# Mutating a minibinder against Geodia barretti luciferase

The site on luciferase from Geodia barretti posed a mixed chemical problem: its strands, helices and loops placed polar backbone groups, nonpolar side chains and charges close together. A binder had to cover this surface while compensating for the water it displaced.

Target sequence: MKLYREAAVAKGNDVDDAYVRMPIYVGDSMEEVRADTEESTMRAFRRTADTYIRTVEAEGANASAERRQRAEQLLNTTYDDLLADRVAYGSPEQVAERLISIRDGLGLTGFIMEPNLGGSVPAERVQKSIRLYAEEVGPALRE

Starting minibinder, 63 residues: MLIYRVREKSPDLGIISVDEDGVIVSEEAERLSREEDKNGIFILAVPKGESEKDPLLIHRFPR

In silico complex, binder last:
Amino acid sequence: MKLYREAAVAKGNDVDDAYVRMPIYVGDSMEEVRADTEESTMRAFRRTADTYIRTVEAEGANASAERRQRAEQLLNTTYDDLLADRVAYGSPEQVAERLISIRDGLGLTGFIMEPNLGGSVPAERVQKSIRLYAEEVGPALRE
Amino acid sequence: MLIYRVREKSPDLGIISVDEDGVIVSEEAERLSREEDKNGIFILAVPKGESEKDPLLIHRFPR
Repeated sequence: MKLYREAAVAKGNDVDDAYVRMPIYVGDSMEEVRADTEESTMRAFRRTADTYIRTVEAEGANASAERRQRAEQLLNTTYDDLLADRVAYGSPEQVAERLISIRDGLGLTGFIMEPNLGGSVPAERVQKSIRLYAEEVGPALRE
Repeated sequence: MLIYRVREKSPDLGIISVDEDGVIVSEEAERLSREEDKNGIFILAVPKGESEKDPLLIHRFPR
């Protein structure tokens, strides 16, 4: 599954249906969220990053300096780097604040929440995250 | 980045059919989709070829 960067809206024939799919995870605190998600998220990111890195390695001397630099950046990306610009994880207030900014910047009509990036978060924790999104983040997005 | 286009369902049902992705509509998701909540419409969906144990939550904002 592909890891989202901060979203750009693809324009189609109907502007009223603009959604972004991205990893979103809601817990009671950032400490809980990190405990639930760090291993799964980093595994998913590393899998995608390793594919790119292997492609650059296969190019050998033909790989541009820009592509080599990107491969190094991907190798060194941390969970905190992903929190800053790739995923929307946190308490309900933290997630809502982030999603309001994205919604307003892009004119979105909705989000598609990917709550188990990497697939290793236990189902019960995923269910709690979805519940907190619907009960606490959703109301905050009414603004 | 993946952006879903929502093209095939009337607002009355709130069911999202995405051309290349599967959508699983539970009775609970259907009920929520029919009753416009002040917080929007919430639908659990499974993309085509993915596990029902790893759903996505589609959230359409209120109008």

All structures were modelled, so every effect on binding is a prediction, not a measurement. Each step mutated the baseline, meaning the best binder design up to that point.

## Step 1: Phe61→Ser

Phe61→Ser was predicted to be strongly deleterious. From a binder loop, Phe61 had lain against target Arg103, Leu108, Thr109, Gly110 and Phe111, with a backbone hydrogen bond to Thr109. The mutant had no reliable pose, probably because serine could not fill that space.

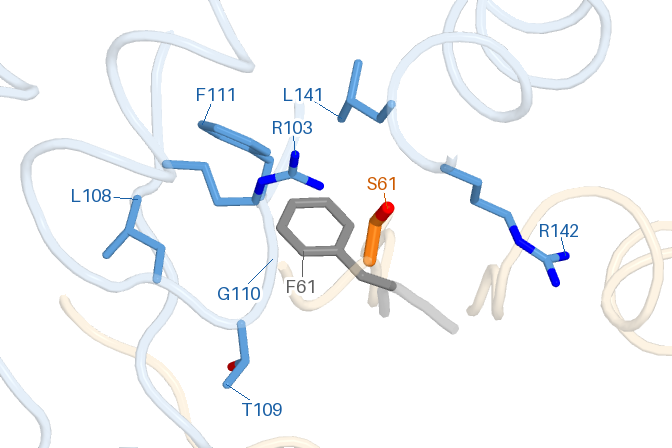
Phe61→Ser, with the old side chain gray, the new one orange, and target residues including Arg103, Leu108 and Phe111 blue. Here and below, any dashes link polar atoms that lie close in one sampled model; the description keeps to bonds found in a majority of the models.

## Step 2: Pro55→Asn

Predicted binding was weaker with Pro55→Asn. The loop proline had only grazed target Pro115, and asparagine grazed both Met113 and Pro115. The binder shifted, and its Asn39 lost contact with target Gly138. Proline's rigidity may have helped position the loop.

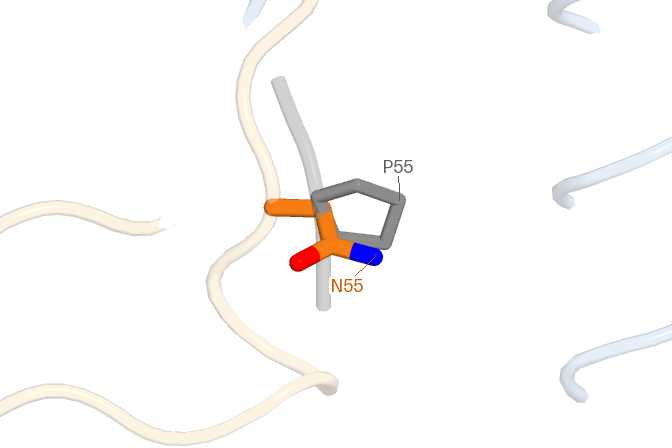
Pro55→Asn, with no target residue near enough to draw.

## Step 3: Glu50→Lys/Leu57→Ser

Glu50→Lys/Leu57→Ser was expected to hurt greatly. Glu50, in a loop, had no persistent target contact. Leu57, in a strand, had hydrogen-bonded to the backbone of target Met113 and nestled against Met113, Ile130 and Tyr133. No dependable pose remained, plausibly through loss of leucine, although neither mutation was isolated.

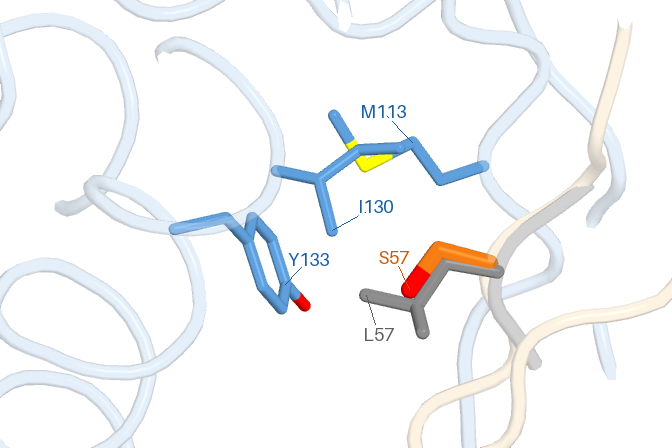
Leu57→Ser beside target Met113, Ile130 and Tyr133.

## Step 4: Ile3→Asn/Leu57→Lys

Ile3→Asn/Leu57→Lys was far inferior by the score. Ile3, in the binder's first strand, had only brushed target Tyr4, Val9 and Tyr19, whereas Leu57 had occupied a nonpolar patch. Placing a charge there may explain the uncertain pose, but either mutation could have contributed.

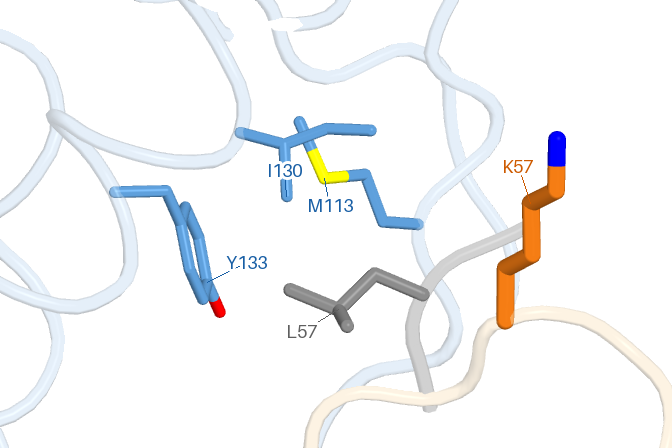
Leu57→Lys beside target Met113, Ile130 and Tyr133.

## Step 5: His59→Met

With His59→Met, predicted binding was much weaker. This strand histidine had paired with the backbone of target Phe111, and both touched and hydrogen-bonded to target Tyr133. The mutant could not be placed confidently, perhaps because methionine lacked the polar ring needed for the tyrosine bond.

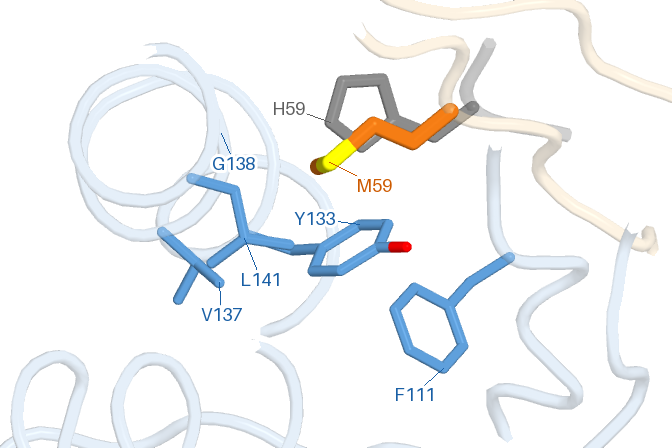
His59→Met among target residues including Phe111, Tyr133 and Leu141.

## Step 6: Val6→Ile

Val6→Ile was predicted to be neutral and was not retained. The loop valine had contacted target Asp17 and Tyr19, while isoleucine contacted only Tyr19. An extra carbon apparently offered no net advantage.

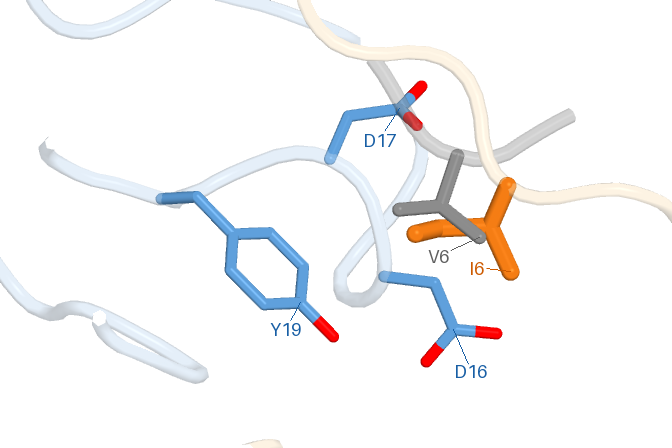
Val6→Ile near target Asp16, Asp17 and Tyr19.

## Step 7: Leu57→Pro/Arg60→Gln

Leu57→Pro/Arg60→Gln was expected to hurt severely. Proline lacks the amide hydrogen used in strand pairing, here with target Met113. Glutamine lacks the charge with which binder Arg60, resting on target Tyr19, had formed a salt bridge to Asp17. Either loss could explain the absence of a reliable pose.

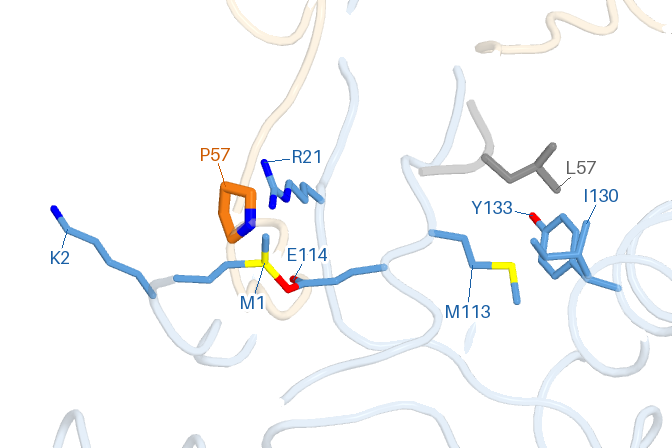
Leu57→Pro overlaid on the earlier pose, near target residues including Met113, Ile130 and Tyr133.

## Step 8: His59→Phe

His59→Phe was predicted to be highly deleterious. Phenylalanine kept an aromatic ring but could not reproduce histidine's hydrogen bond to target Tyr133, and the pose became uncertain. As with methionine, nonpolar bulk appeared insufficient.

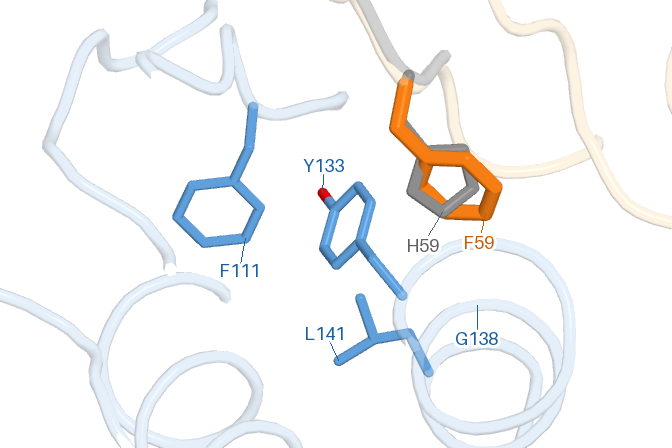
His59→Phe beside target Phe111, Tyr133, Gly138 and Leu141.

## Step 9: Phe61→Trp

Phe61→Trp was inferior by the score, though less so than serine at this position. No trustworthy pose emerged. Tryptophan preserved aromatic character, but may have been too large for the space phenylalanine had occupied along target Arg103 and Leu108 through Phe111.

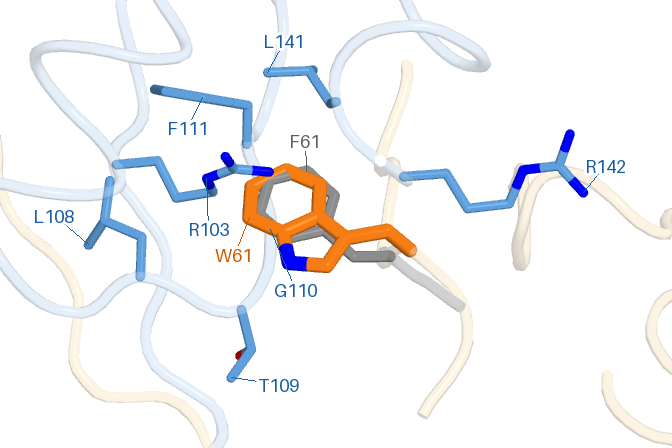
Phe61→Trp among target residues including Arg103, Leu108 and Phe111.

## Step 10: Leu44→Gln

Predicted binding weakened with Leu44→Gln. This strand leucine had made only glancing contact with target Ile130, which hardly explained the mutant's uncertain pose. A polar side chain may have disturbed the binder's own packing.

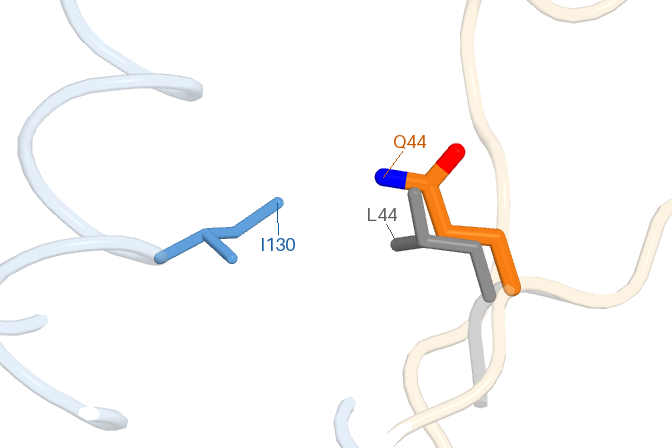
Leu44→Gln near target Ile130.

## Step 11: Leu57→Glu

Leu57→Glu gave much weaker predicted binding. No reliable pose formed, probably because a carboxylate was costly to bury against target Met113, Ile130 and Tyr133. This single mutation supported the idea that losing Leu57 had harmed the earlier double mutants.

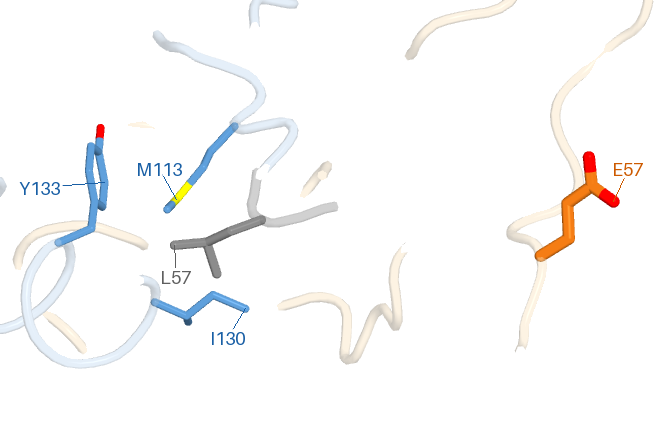
Leu57→Glu overlaid on the earlier pose, beside target Met113, Ile130 and Tyr133.

## Step 12: Asn39→Met

Asn39→Met was expected to hurt. The loop asparagine had rested against Gly138, Pro139 and Arg142 on a target helix, whereas the mutant's placement was uncertain. A longer, nonpolar side chain may have suited that surface poorly.

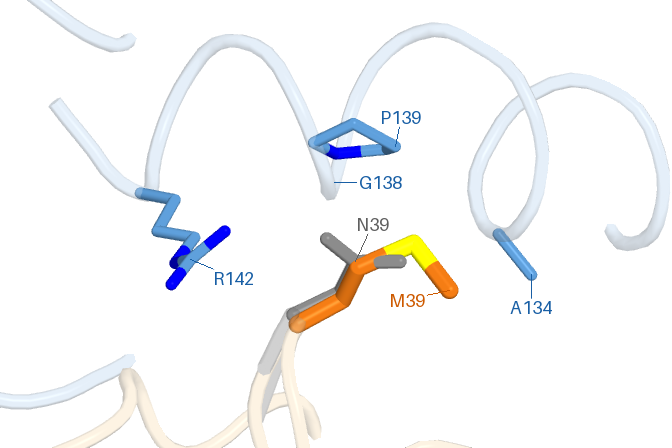
Asn39→Met near target Ala134, Gly138, Pro139 and Arg142.

## Step 13: Leu2→Val/Arg5→Lys

Leu2→Val/Arg5→Lys left predicted binding about the same, so the starting design remained the baseline. Binder Leu2 had touched target Arg21 and paired with its backbone, while binder Arg5 had skimmed target Lys11 and Gly12. Neither replacement held a steady contact, suggesting that these interactions were dispensable.

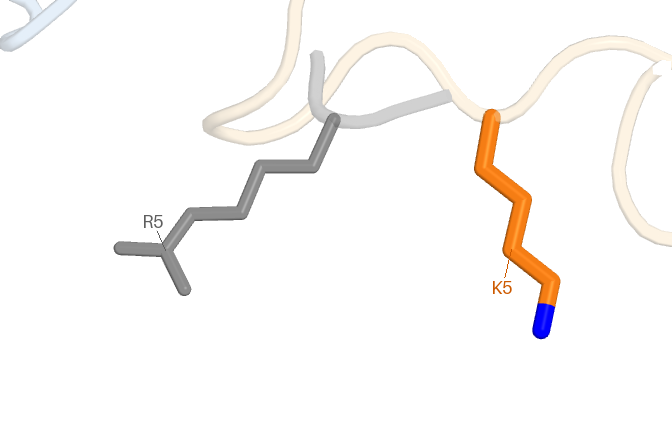
Arg5→Lys, with the old binder overlaid on the new pose and no target residue near enough to draw.

## Step 14: Ile15→Glu/Lys53→Glu

Ile15→Glu/Lys53→Glu was predicted to be beneficial and became the baseline. Neither original residue had steadily contacted the target, nor did Glu15 in its strand. In its loop, Glu53 gained a backbone hydrogen bond to target Asn116 and contact with Ala123. Binder Met1 also reached target Ile102. These additions may explain the gain, but the mutations were not tested separately.

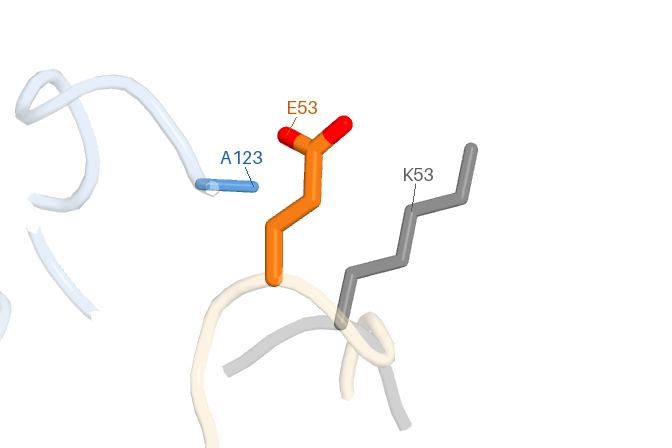
Lys53→Glu beside target Ala123.

## Step 15: Lys38→Glu

Predicted binding was stronger with Lys38→Glu, which was carried forward. The loop lysine had scarcely reached target Arg142 in the baseline, whereas glutamate lay against it, plausibly replacing charge repulsion with attraction.

The pose shifted, bringing binder Leu44 against target Ile130. Binder Met1 and Ile3 lost contact with target Val20 and Val9, respectively, and binder Tyr4 lost a backbone hydrogen bond to target Tyr19.

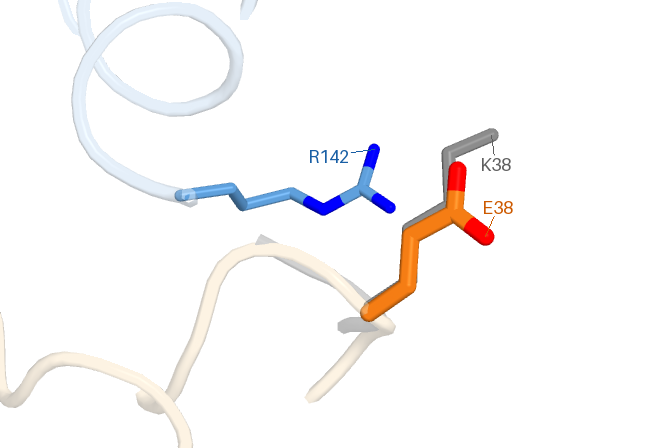
Lys38→Glu beside target Arg142.

## Step 16: His59→Ser/Phe61→Asp

His59→Ser/Phe61→Asp was far inferior by the score. In this baseline, both rings had touched target Leu141 as well as their earlier partners. The mutant had no dependable pose. Serine was probably too short to reach target Tyr133, and aspartate too small and polar to replace phenylalanine, though their shares were unresolved.

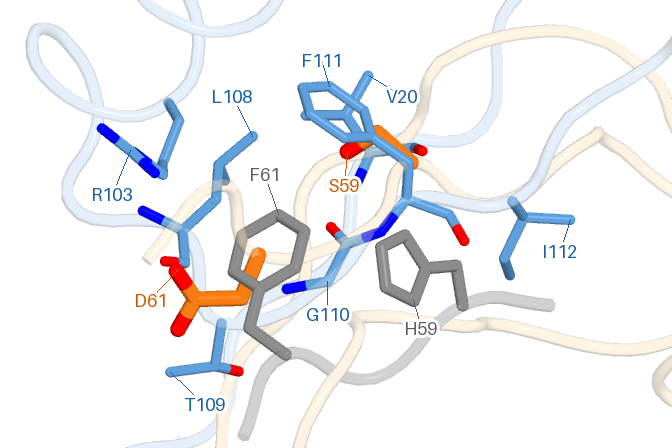
His59→Ser/Phe61→Asp overlaid on the earlier pose, near target residues including Arg103, Thr109 and Phe111.

## Step 17: Ile16→Leu

Ile16→Leu was expected to help and joined the baseline. Neither residue at this strand position made lasting contact with the target. The pose shifted, but direct contacts did not explain the gain.

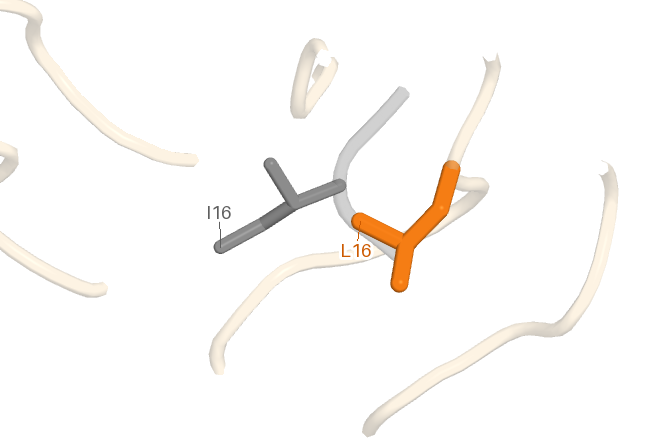
Ile16→Leu, with the old binder overlaid on the new pose and no target residue near enough to draw.

## Step 18: Tyr4→Ile/Asn39→Asp

Tyr4→Ile/Asn39→Asp was predicted to be strongly deleterious and was discarded. Binder Tyr4 had leaned on target Arg21, while isoleucine found no steady partner. Binder Asp39 kept contact with target Pro139, lost Gly138, and exchanged a hydrogen bond to Arg142 for a salt bridge.

As the binder moved, it lost the Asp12 salt bridge to target Arg21, the Val18 contact with target Asp17, and the Gly22 backbone hydrogen bond to target Tyr19. These losses apparently outweighed the new charge pair, although neither mutation could be singled out.

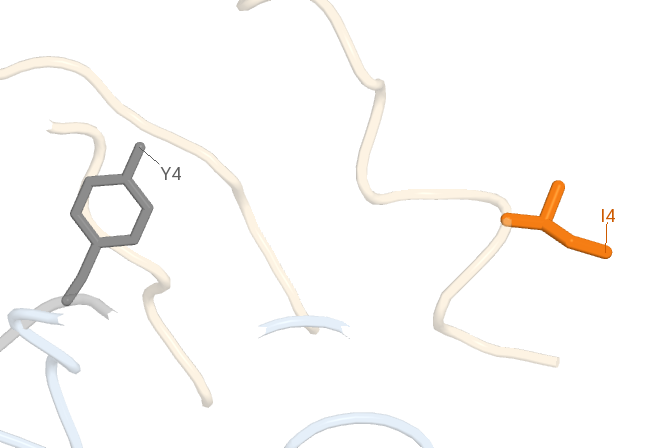
Tyr4→Ile, with the old binder overlaid on the new pose and no target residue near enough to draw.

## The design with Ile15→Glu/Ile16→Leu/Lys38→Glu/Lys53→Glu

The best design overall came from step 17. Its predicted binding was much stronger than the starting design's, and its interface was modelled with confidence.

Final sequence: MLIYRVREKSPDLGELSVDEDGVIVSEEAERLSREEDENGIFILAVPKGESEEDPLLIHRFPR

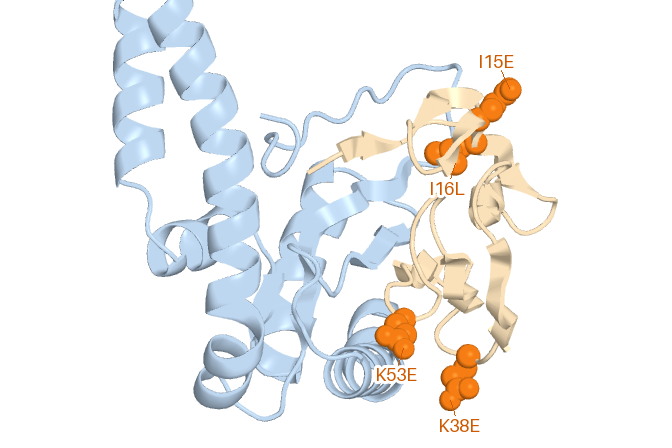
The final complex, with the target pale blue, the binder pale orange, and side chains differing from the start as orange spheres.

## What the predictions favored

The predictions favored a binder strand paired with the backbone of target Phe111 and Met113. Three binder positions appeared to carry the interface: a nonpolar Leu57 against target Met113, Ile130 and Tyr133; a hydrogen-bonding ring, His59, against target Tyr133; and a moderately sized aromatic, Phe61, beside target Arg103 and Leu108 through Phe111. Binder Arg60 supplied a positive charge opposite target Asp17, though it was never mutated alone.

Around this core, they favored glutamate at binder position 38 facing target Arg142, leucine at 16, and glutamates at 15 and 53 taken together. They also favored keeping binder Asn39, Leu44 and Pro55. Changes to avoid were charged or polar residues or proline at 57, nonpolar substitutes at 59, small polar or oversized residues at 61, and the combination Tyr4→Ile/Asn39→Asp.